# Shaping a nanobody against a bacterial MIP18 family-like protein

A tryptophan on one of the target's strands marked the binding site, with a tyrosine, a loop proline and several charged residues around it. The target was a bacterial MIP18 family-like domain-containing protein, and the binder was a nanobody. All structures and outcomes here were computed predictions, judged at the interface rather than measured.

Target sequence: MRTELNEVEKRVVEELKKVKDPETGSDIVSLGLVYGMTIEGSYAEIWVSFARRLNVCPFCKAIGWTMIDKITRDIVARLEAMGFRRIKVVESINPSIAYYGGEEEG

Starting nanobody: QVQLVESGGGLVQAGGSLRLSCAASGFTVETTNPYWYRQAPGKEREWVAAIFWYVDKAEYADSVKGRFTISRDNAKNTVYLQMNSLKPEDTAVYYCYVYRGRHYWGQGTQVTVSA

Backbone model:
């Protein structure tokens, strides 16, 4: 039974708390957007819940993709700075949606 | 080595209940985001429910909210779908699913709801 983050997961969460949602100015962890992670050696897989932004309207959909891209690039840059060499950012509702590091790379 | 085996499907009358189980091996359910999907004949596979371990939340498709409950038993490494107030439109093959670097699907279990 595991209710605590391990040391690497804690470090990843601390970095993710620095990633701001440009729309609200709040970090993505505080906003409840991070739904999970899988960390194995130099591999990091971050689960995010961004899809809700894409389903409101066509105009909101276009703006939502721009914001998702900005947030995703920030996540990836911070994880690269931590030393991760293979990074995925996937949608929590549908992990077939990869915002970064799609399956074709593997 | 990741393996998912669903069970608990069957024939039930409308208004009835079933509990589906998904026994997992090769990974720990507690730190994974398990899903249930379903596919009715002639239809696309659709998402039903998921648990997200980091936020400790369950989420549901609108069509099943209030009737279905996803849960897990970490000691048994098993995911459940409790289905109450079943309707004929719930008839489908139900699949357990996880993503861990790649997609893993169970074999599916048939649920048939008669009027």

Numbering ran sequentially along each chain, with no antibody scheme. Each mutant was built from and compared with the parent, the best design up to that point. Residues belong to the nanobody unless marked as the target's.

## 1. E30→L/N33→S/Y35→R/E59→D

In CDR1, E30 touched target M1 and R2, N33 met target W47, and Y35 lay against target W47 and P95 while hydrogen-bonding to the target's S92 backbone. E59 in CDR2 bonded to target Y35 and R52. In this binder, the four replacements were predicted to reduce binding sharply. No reliable pose emerged, and no single replacement could be blamed.

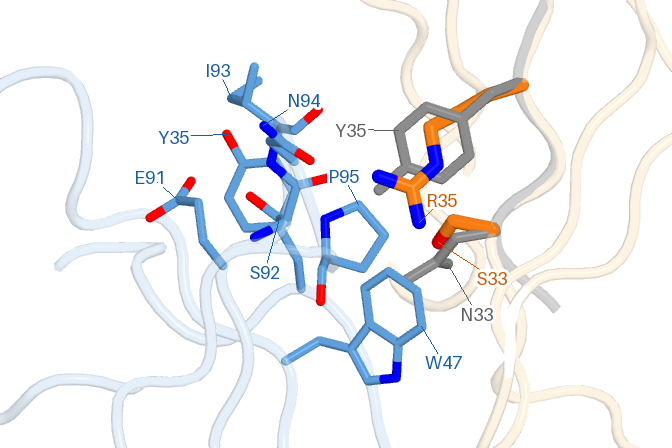
Y35→R and N33→S laid onto the parent's pose near target W47, S92 and P95, with old side chains gray, new ones orange and target residues blue. Dashes in these pictures mark polar contacts in a single prediction; the description keeps to bonds found in a majority of the models.

## 2. Y99→G

Y99 in CDR3 rested against target E45, W47 and P95 and hydrogen-bonded to target K88. On this prediction, Y99→G would make binding much weaker. The complex could not be modelled with confidence. Glycine probably left the tryptophan and proline uncovered and loosened the loop.

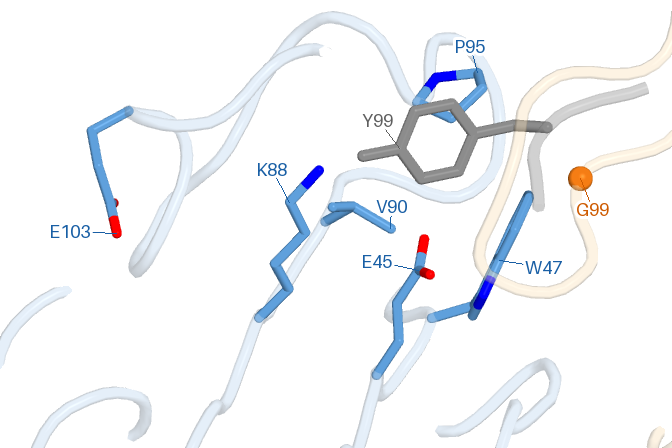
Y99→G beside target E45, W47, K88 and P95.

## 3. N33→I/Y54→I/Y99→L/H103→Y

N33 and Y99 both contacted target W47, and H103 met target S96 and E103. Y54 in CDR2 sat among target L5, V13, V34, Y35 and M37. In our computational screen, this combination was predicted to weaken binding greatly, and its placement was uncertain. Losing aromatic rings from separate patches was a plausible but unseparated cause.

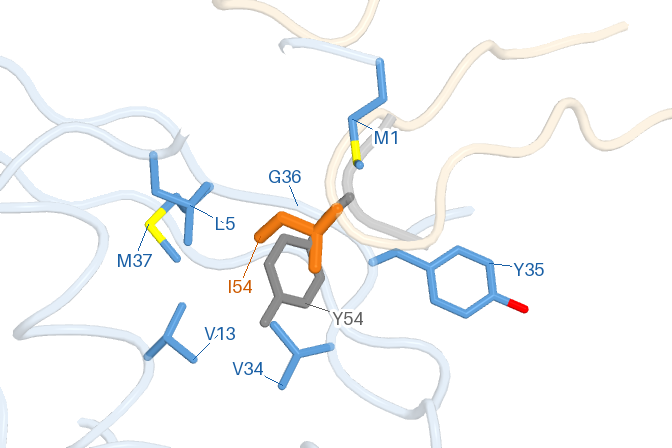
Y54→I among target L5, V13, V34 and M37.

## 4. Y35→S/Y54→I/R100→G/R102→K

Y35 covered target W47 and P95, and Y54 occupied the hydrophobic patch around target V13. In CDR3, R100 formed a salt bridge with target E40, while R102 had no lasting partner. These replacements were expected to reduce binding severely. No dependable pose was found, perhaps because several contacting side chains shrank at once.

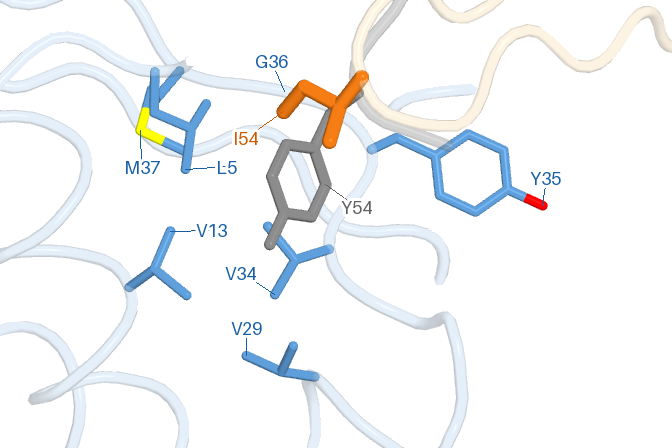
Y54→I laid onto the parent's pose near target L5, V13, V34 and M37.

## 5. N33→F/F52→K/W53→Y/R100→Q

N33 touched target W47, and R100 paired with target E40. In CDR2, F52 leaned on target Y35 and S92, and W53 on target L5. As modelled, the four replacements would make binding far weaker. The docking was unresolved. A lysine may have been ill-suited to an aromatic contact, though the other changes could have contributed.

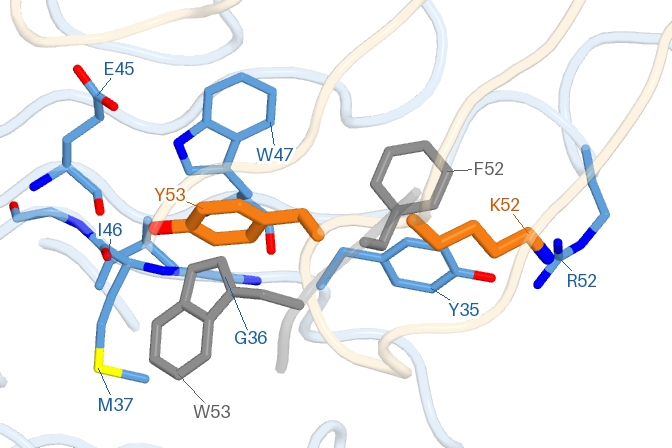
W53→Y and F52→K laid onto the parent's pose near target Y35, M37 and W47.

## 6. Y99→R

Y99 spanned target E45, W47 and P95, with a hydrogen bond to target K88. In the screen, Y99→R was predicted to strengthen binding, and it was carried forward.

R99 formed a salt bridge with target E45, lay along target W47 and V90, and hydrogen-bonded to the target's P95 backbone. W53 also gained contact with target M37. Arginine probably supplied the reach that glycine lacked while adding a complementary charge, enough to outweigh its closeness to the positive target K88.

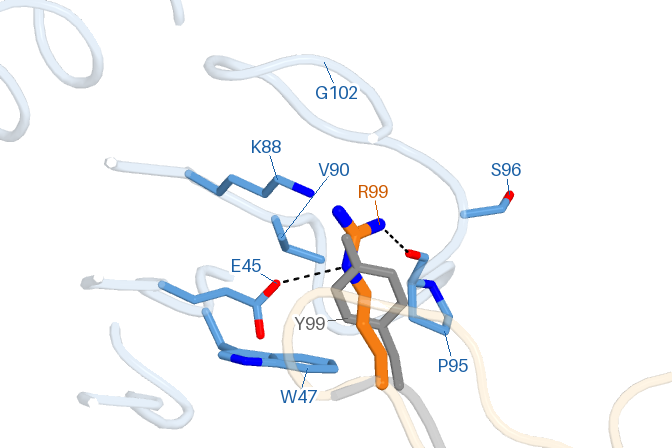
Y99→R near target E45, W47, K88 and P95.

## 7. V55→R

V55 in CDR2 rested on target Y35. In this binder, V55→R reduced predicted binding. R55 touched target G32, V34 and Y35 and hydrogen-bonded to the first and last, but G101 in CDR3 lost its backbone bonds to target E45 and K88. The local gains may have come with a shift that cost contacts elsewhere.

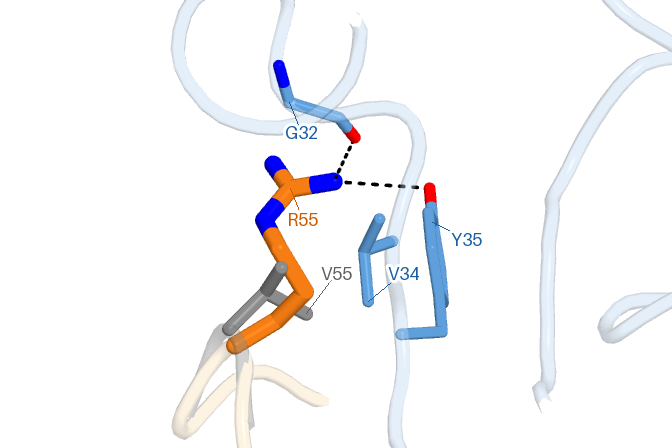
V55→R beside target G32, V34 and Y35.

## 8. F52→L

The F52 ring lay against target Y35 and S92. On this prediction, F52→L would make binding much weaker. No trustworthy pose remained. Leucine kept the hydrophobic character, so the missing property was probably the broad, flat face of the ring.

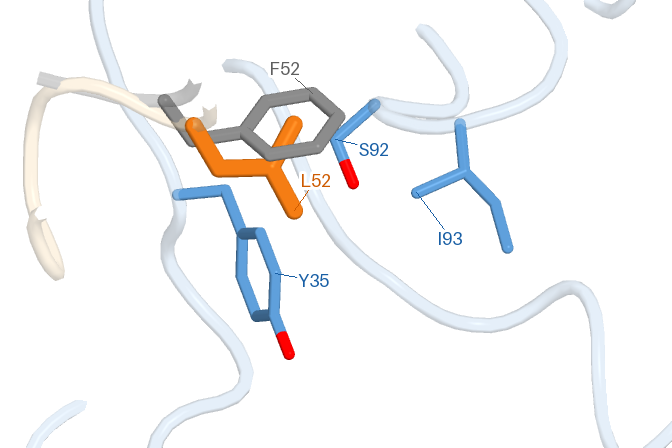
F52→L near target Y35, S92 and I93.

## 9. R100→S

R100 held a salt bridge to target E40. In the screen, R100→S was predicted to weaken binding. S100 found no stable partner, and G101 lost its backbone bonds to target E45 and K88. New contacts elsewhere, including framework W47 against target I93, apparently did not make up for a short, neutral side chain beside an acidic patch.

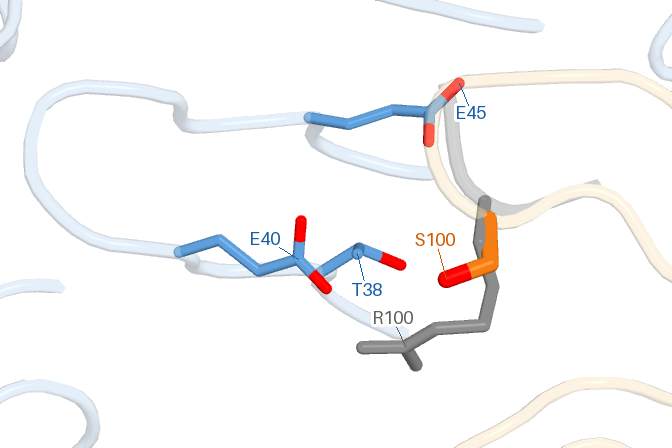
R100→S near target T38, E40 and E45.

## 10. F52→M

The parent's F52 still met target Y35 and S92. F52→M was expected to reduce binding heavily. As with leucine, the binder could not be placed reliably. That a flexible hydrophobic chain also failed to stand in suggested a need for the aromatic ring itself.

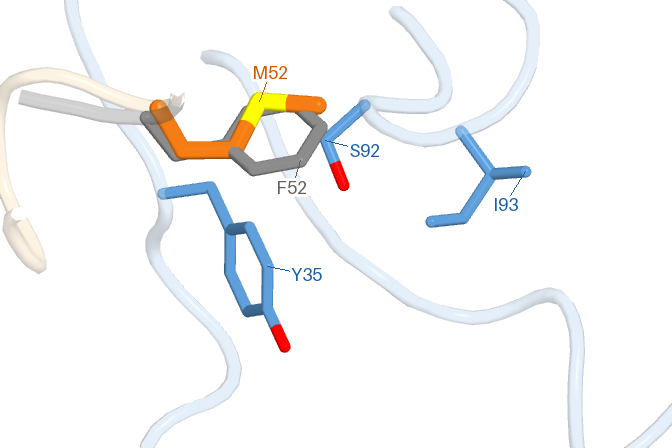
F52→M near target Y35, S92 and I93.

## 11. Y97→W

Y97, at the base of CDR3, touched target P95. As modelled, Y97→W would make binding weaker. W97 reached target W47 as well as P95, but R99 lost its bond to the target's P95 backbone, and W53 and Y54 lost contact with target G36 and Y35, respectively. The larger ring may have nudged its neighbors out of place.

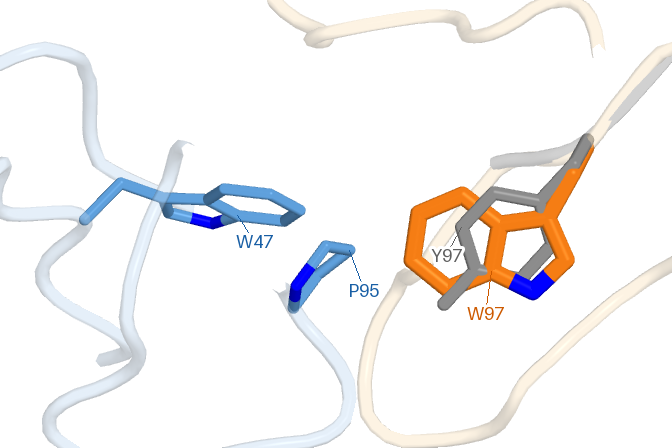
Y97→W beside target W47 and P95.

## 12. Y35→F

The binder's Y35 lay against target W47 and P95 and hydrogen-bonded to the target's S92 backbone. In the screen, Y35→F was predicted to strengthen binding, and it joined R99 in the parent.

F35 kept the ring contacts without the hydrogen bond. The contacts alone did not explain the gain, though burying the hydroxyl may have cost more than its bond returned.

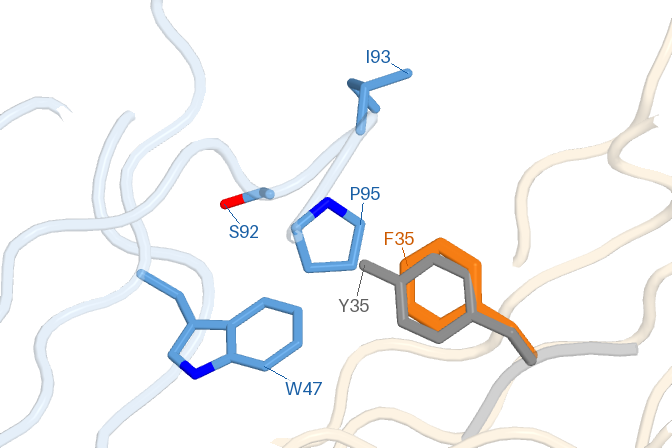
Y35→F near target W47, S92, I93 and P95.

## 13. R100→P

R100 now touched target T38 as well as pairing with target E40. In this binder, R100→P lowered predicted binding. P100 only grazed target T38, and bonds from R99 to target P95 and from G101 to target E45 disappeared. Like serine, proline removed the charge pair and seemed to unsettle the adjoining loop.

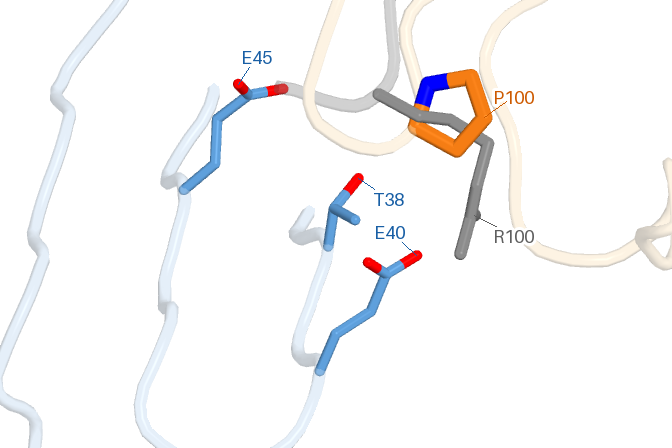
R100→P near target T38, E40 and E45.

## 14. Y54→F/D56→E/K57→I/G101→V

Y54 sat in the target's hydrophobic patch, backbone-bonded to target Y35. Further along CDR2, D56 bonded to the target's M1 backbone and K57 brushed target Y35. G101 made a backbone bond to target E45. On this prediction, the four replacements would make binding stronger, and all were carried forward.

F54 added contacts with target M1 and V29 and a backbone bond to target R2. E56 bonded to the backbones of target M1 and R2, I57 settled against target Y35, and V101 met target E40 and Y43. E30 gained a salt bridge to target R2, while Y97 left target P95. Better nonpolar coverage and a closer hold on the target's N-terminus were likely reasons, but this mutant could not apportion credit.

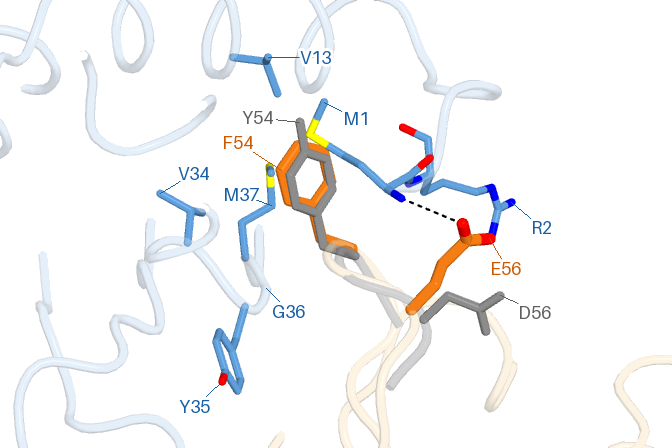
Y54→F and D56→E near target M1, R2, V13, V34 and M37.

## 15. E30→S

E30 lay against target R2 and formed a salt bridge with it. In the screen, E30→S was predicted to leave binding essentially unchanged, and the parent was retained. S30 made a backbone hydrogen bond to target R2, and E56 took up a salt bridge with that arginine, which probably compensated.

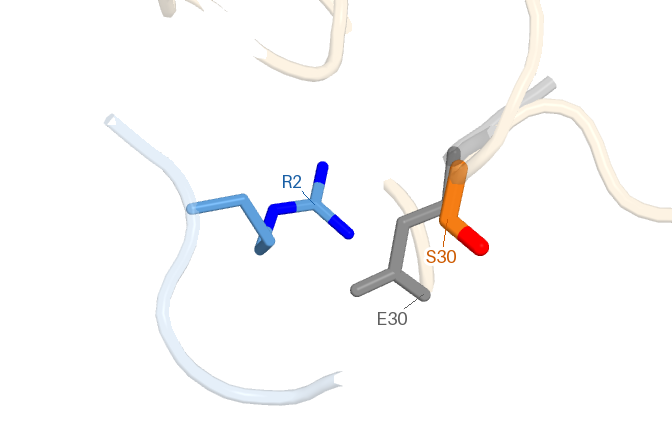
E30→S beside target R2.

## 16. W53→Y

W53 contacted target R2, L5, G36 and M37 and hydrogen-bonded to the target's M37 backbone. W53→Y was expected to reduce binding. Y53 kept that bond but lay only against target T3 and G36, while E30 and F54 lost their bonds to target R2. The smaller ring apparently could not span both the strand and the N-terminal loop as tryptophan had.

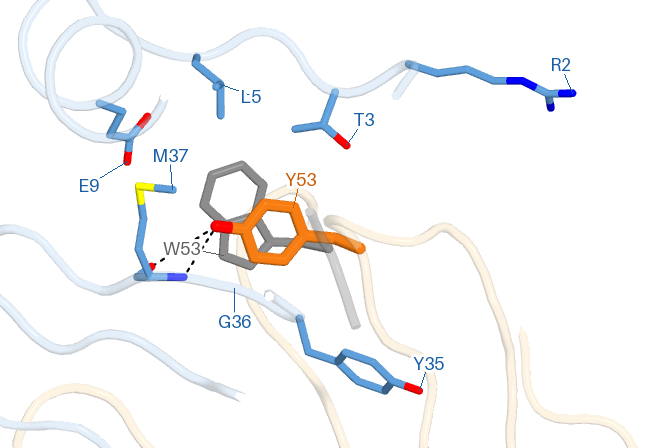
W53→Y near target R2, T3, L5, G36 and M37.

## 17. W53→F

The parent's W53 combined broad contact, from target R2 to M37, with a hydrogen bond to the latter's backbone. As modelled, W53→F would make binding far weaker. F53 touched target T3 and G36, as tyrosine had, but made no hydrogen bond, and F54 lost target L5. The steeper drop suggested that both ring size and a hydrogen-bond donor mattered.

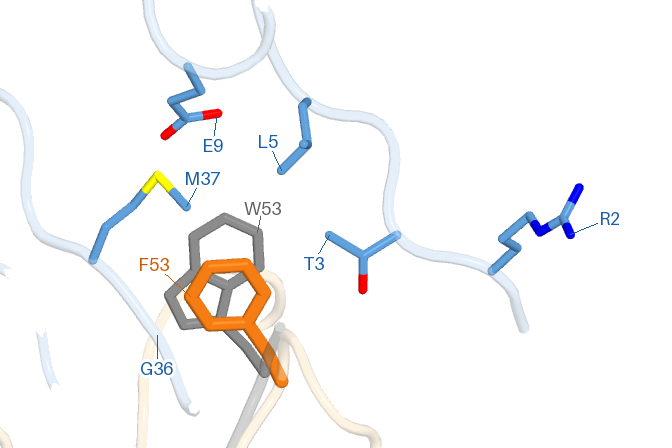
W53→F near target R2, T3, L5, G36 and M37.

## 18. F54→Y

F54 was surrounded by target M1, L5, V13, V29, V34 and M37, with backbone bonds to target R2 and Y35. In the screen, F54→Y was predicted to weaken binding. Y54 no longer touched target M1 or V29, and E30 and W53 shifted from target R2 to T3. This reversal isolated position 54 as a contributor to mutant 14, probably because a hydroxyl suited the nonpolar pocket poorly.

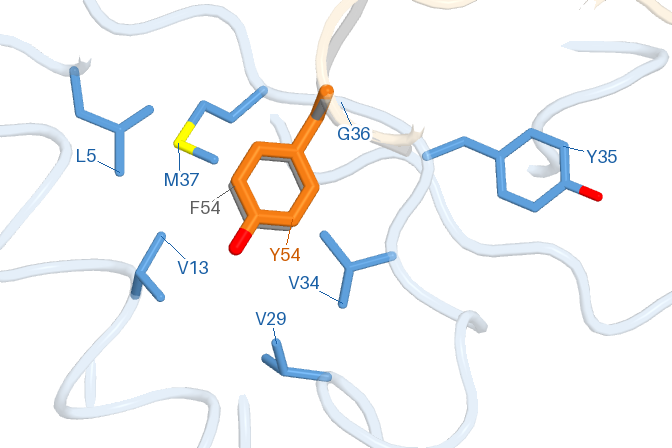
F54→Y among target L5, V13, V29, V34 and M37.

## 19. N33→R/F35→M/F54→N/V55→E

N33 touched target W47, and F35 covered target W47, I93 and P95. F54 filled the hydrophobic pocket, and V55 rested on target Y35. In this binder, the four replacements were predicted to reduce binding drastically. No credible pose emerged. Removing rings and placing polar groups on nonpolar surfaces probably both hurt, though the effects were not separated.

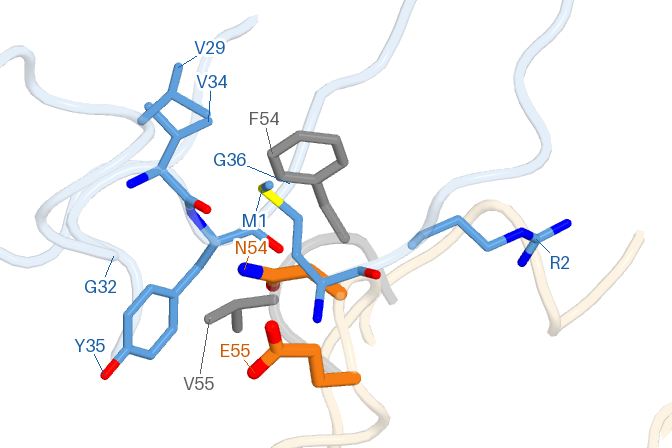
F54→N and V55→E laid onto the parent's pose near target V29, V34 and Y35.

## The final design and what the target favored

The best design was mutant 14, which differed from the start by Y35→F/Y54→F/D56→E/K57→I/Y99→R/G101→V. It was predicted to bind far better than the starting nanobody, with a confidently modelled interface.

Final nanobody: QVQLVESGGGLVQAGGSLRLSCAASGFTVETTNPFWYRQAPGKEREWVAAIFWFVEIAEYADSVKGRFTISRDNAKNTVYLQMNSLKPEDTAVYYCYVRRVRHYWGQGTQVTVSA

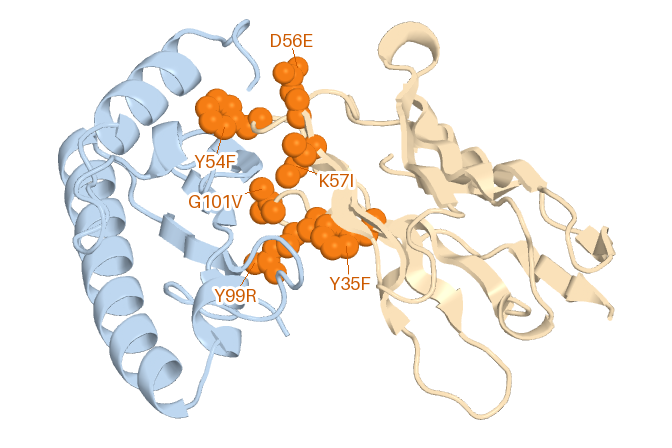
The whole final complex, with the target pale blue, the binder pale orange and side chains that differ from the start as orange spheres.

The predictions favored an aromatic core. F52 lay against target Y35 and W47, W53 offered a large ring and a hydrogen bond at target M37, and F54 filled the pocket around target V13 and V34. F35 covered target W47, I93 and P95. At both 35 and 54, phenylalanine was preferred to tyrosine.

Beside this core, the predictions favored long, positive side chains, with R99 facing target E45 and R100 facing target E40. Position 30 accepted serine as well as glutamate. E56, I57 and V101 fitted the final interface but were never tested alone.

The changes to avoid, on these predictions, were aliphatic residues at 52, smaller rings at 53, glycine at 99 and loss of the charge at 100. Arginine at 55 and tryptophan at 97 were also disfavored, as each added local contacts while others were lost elsewhere.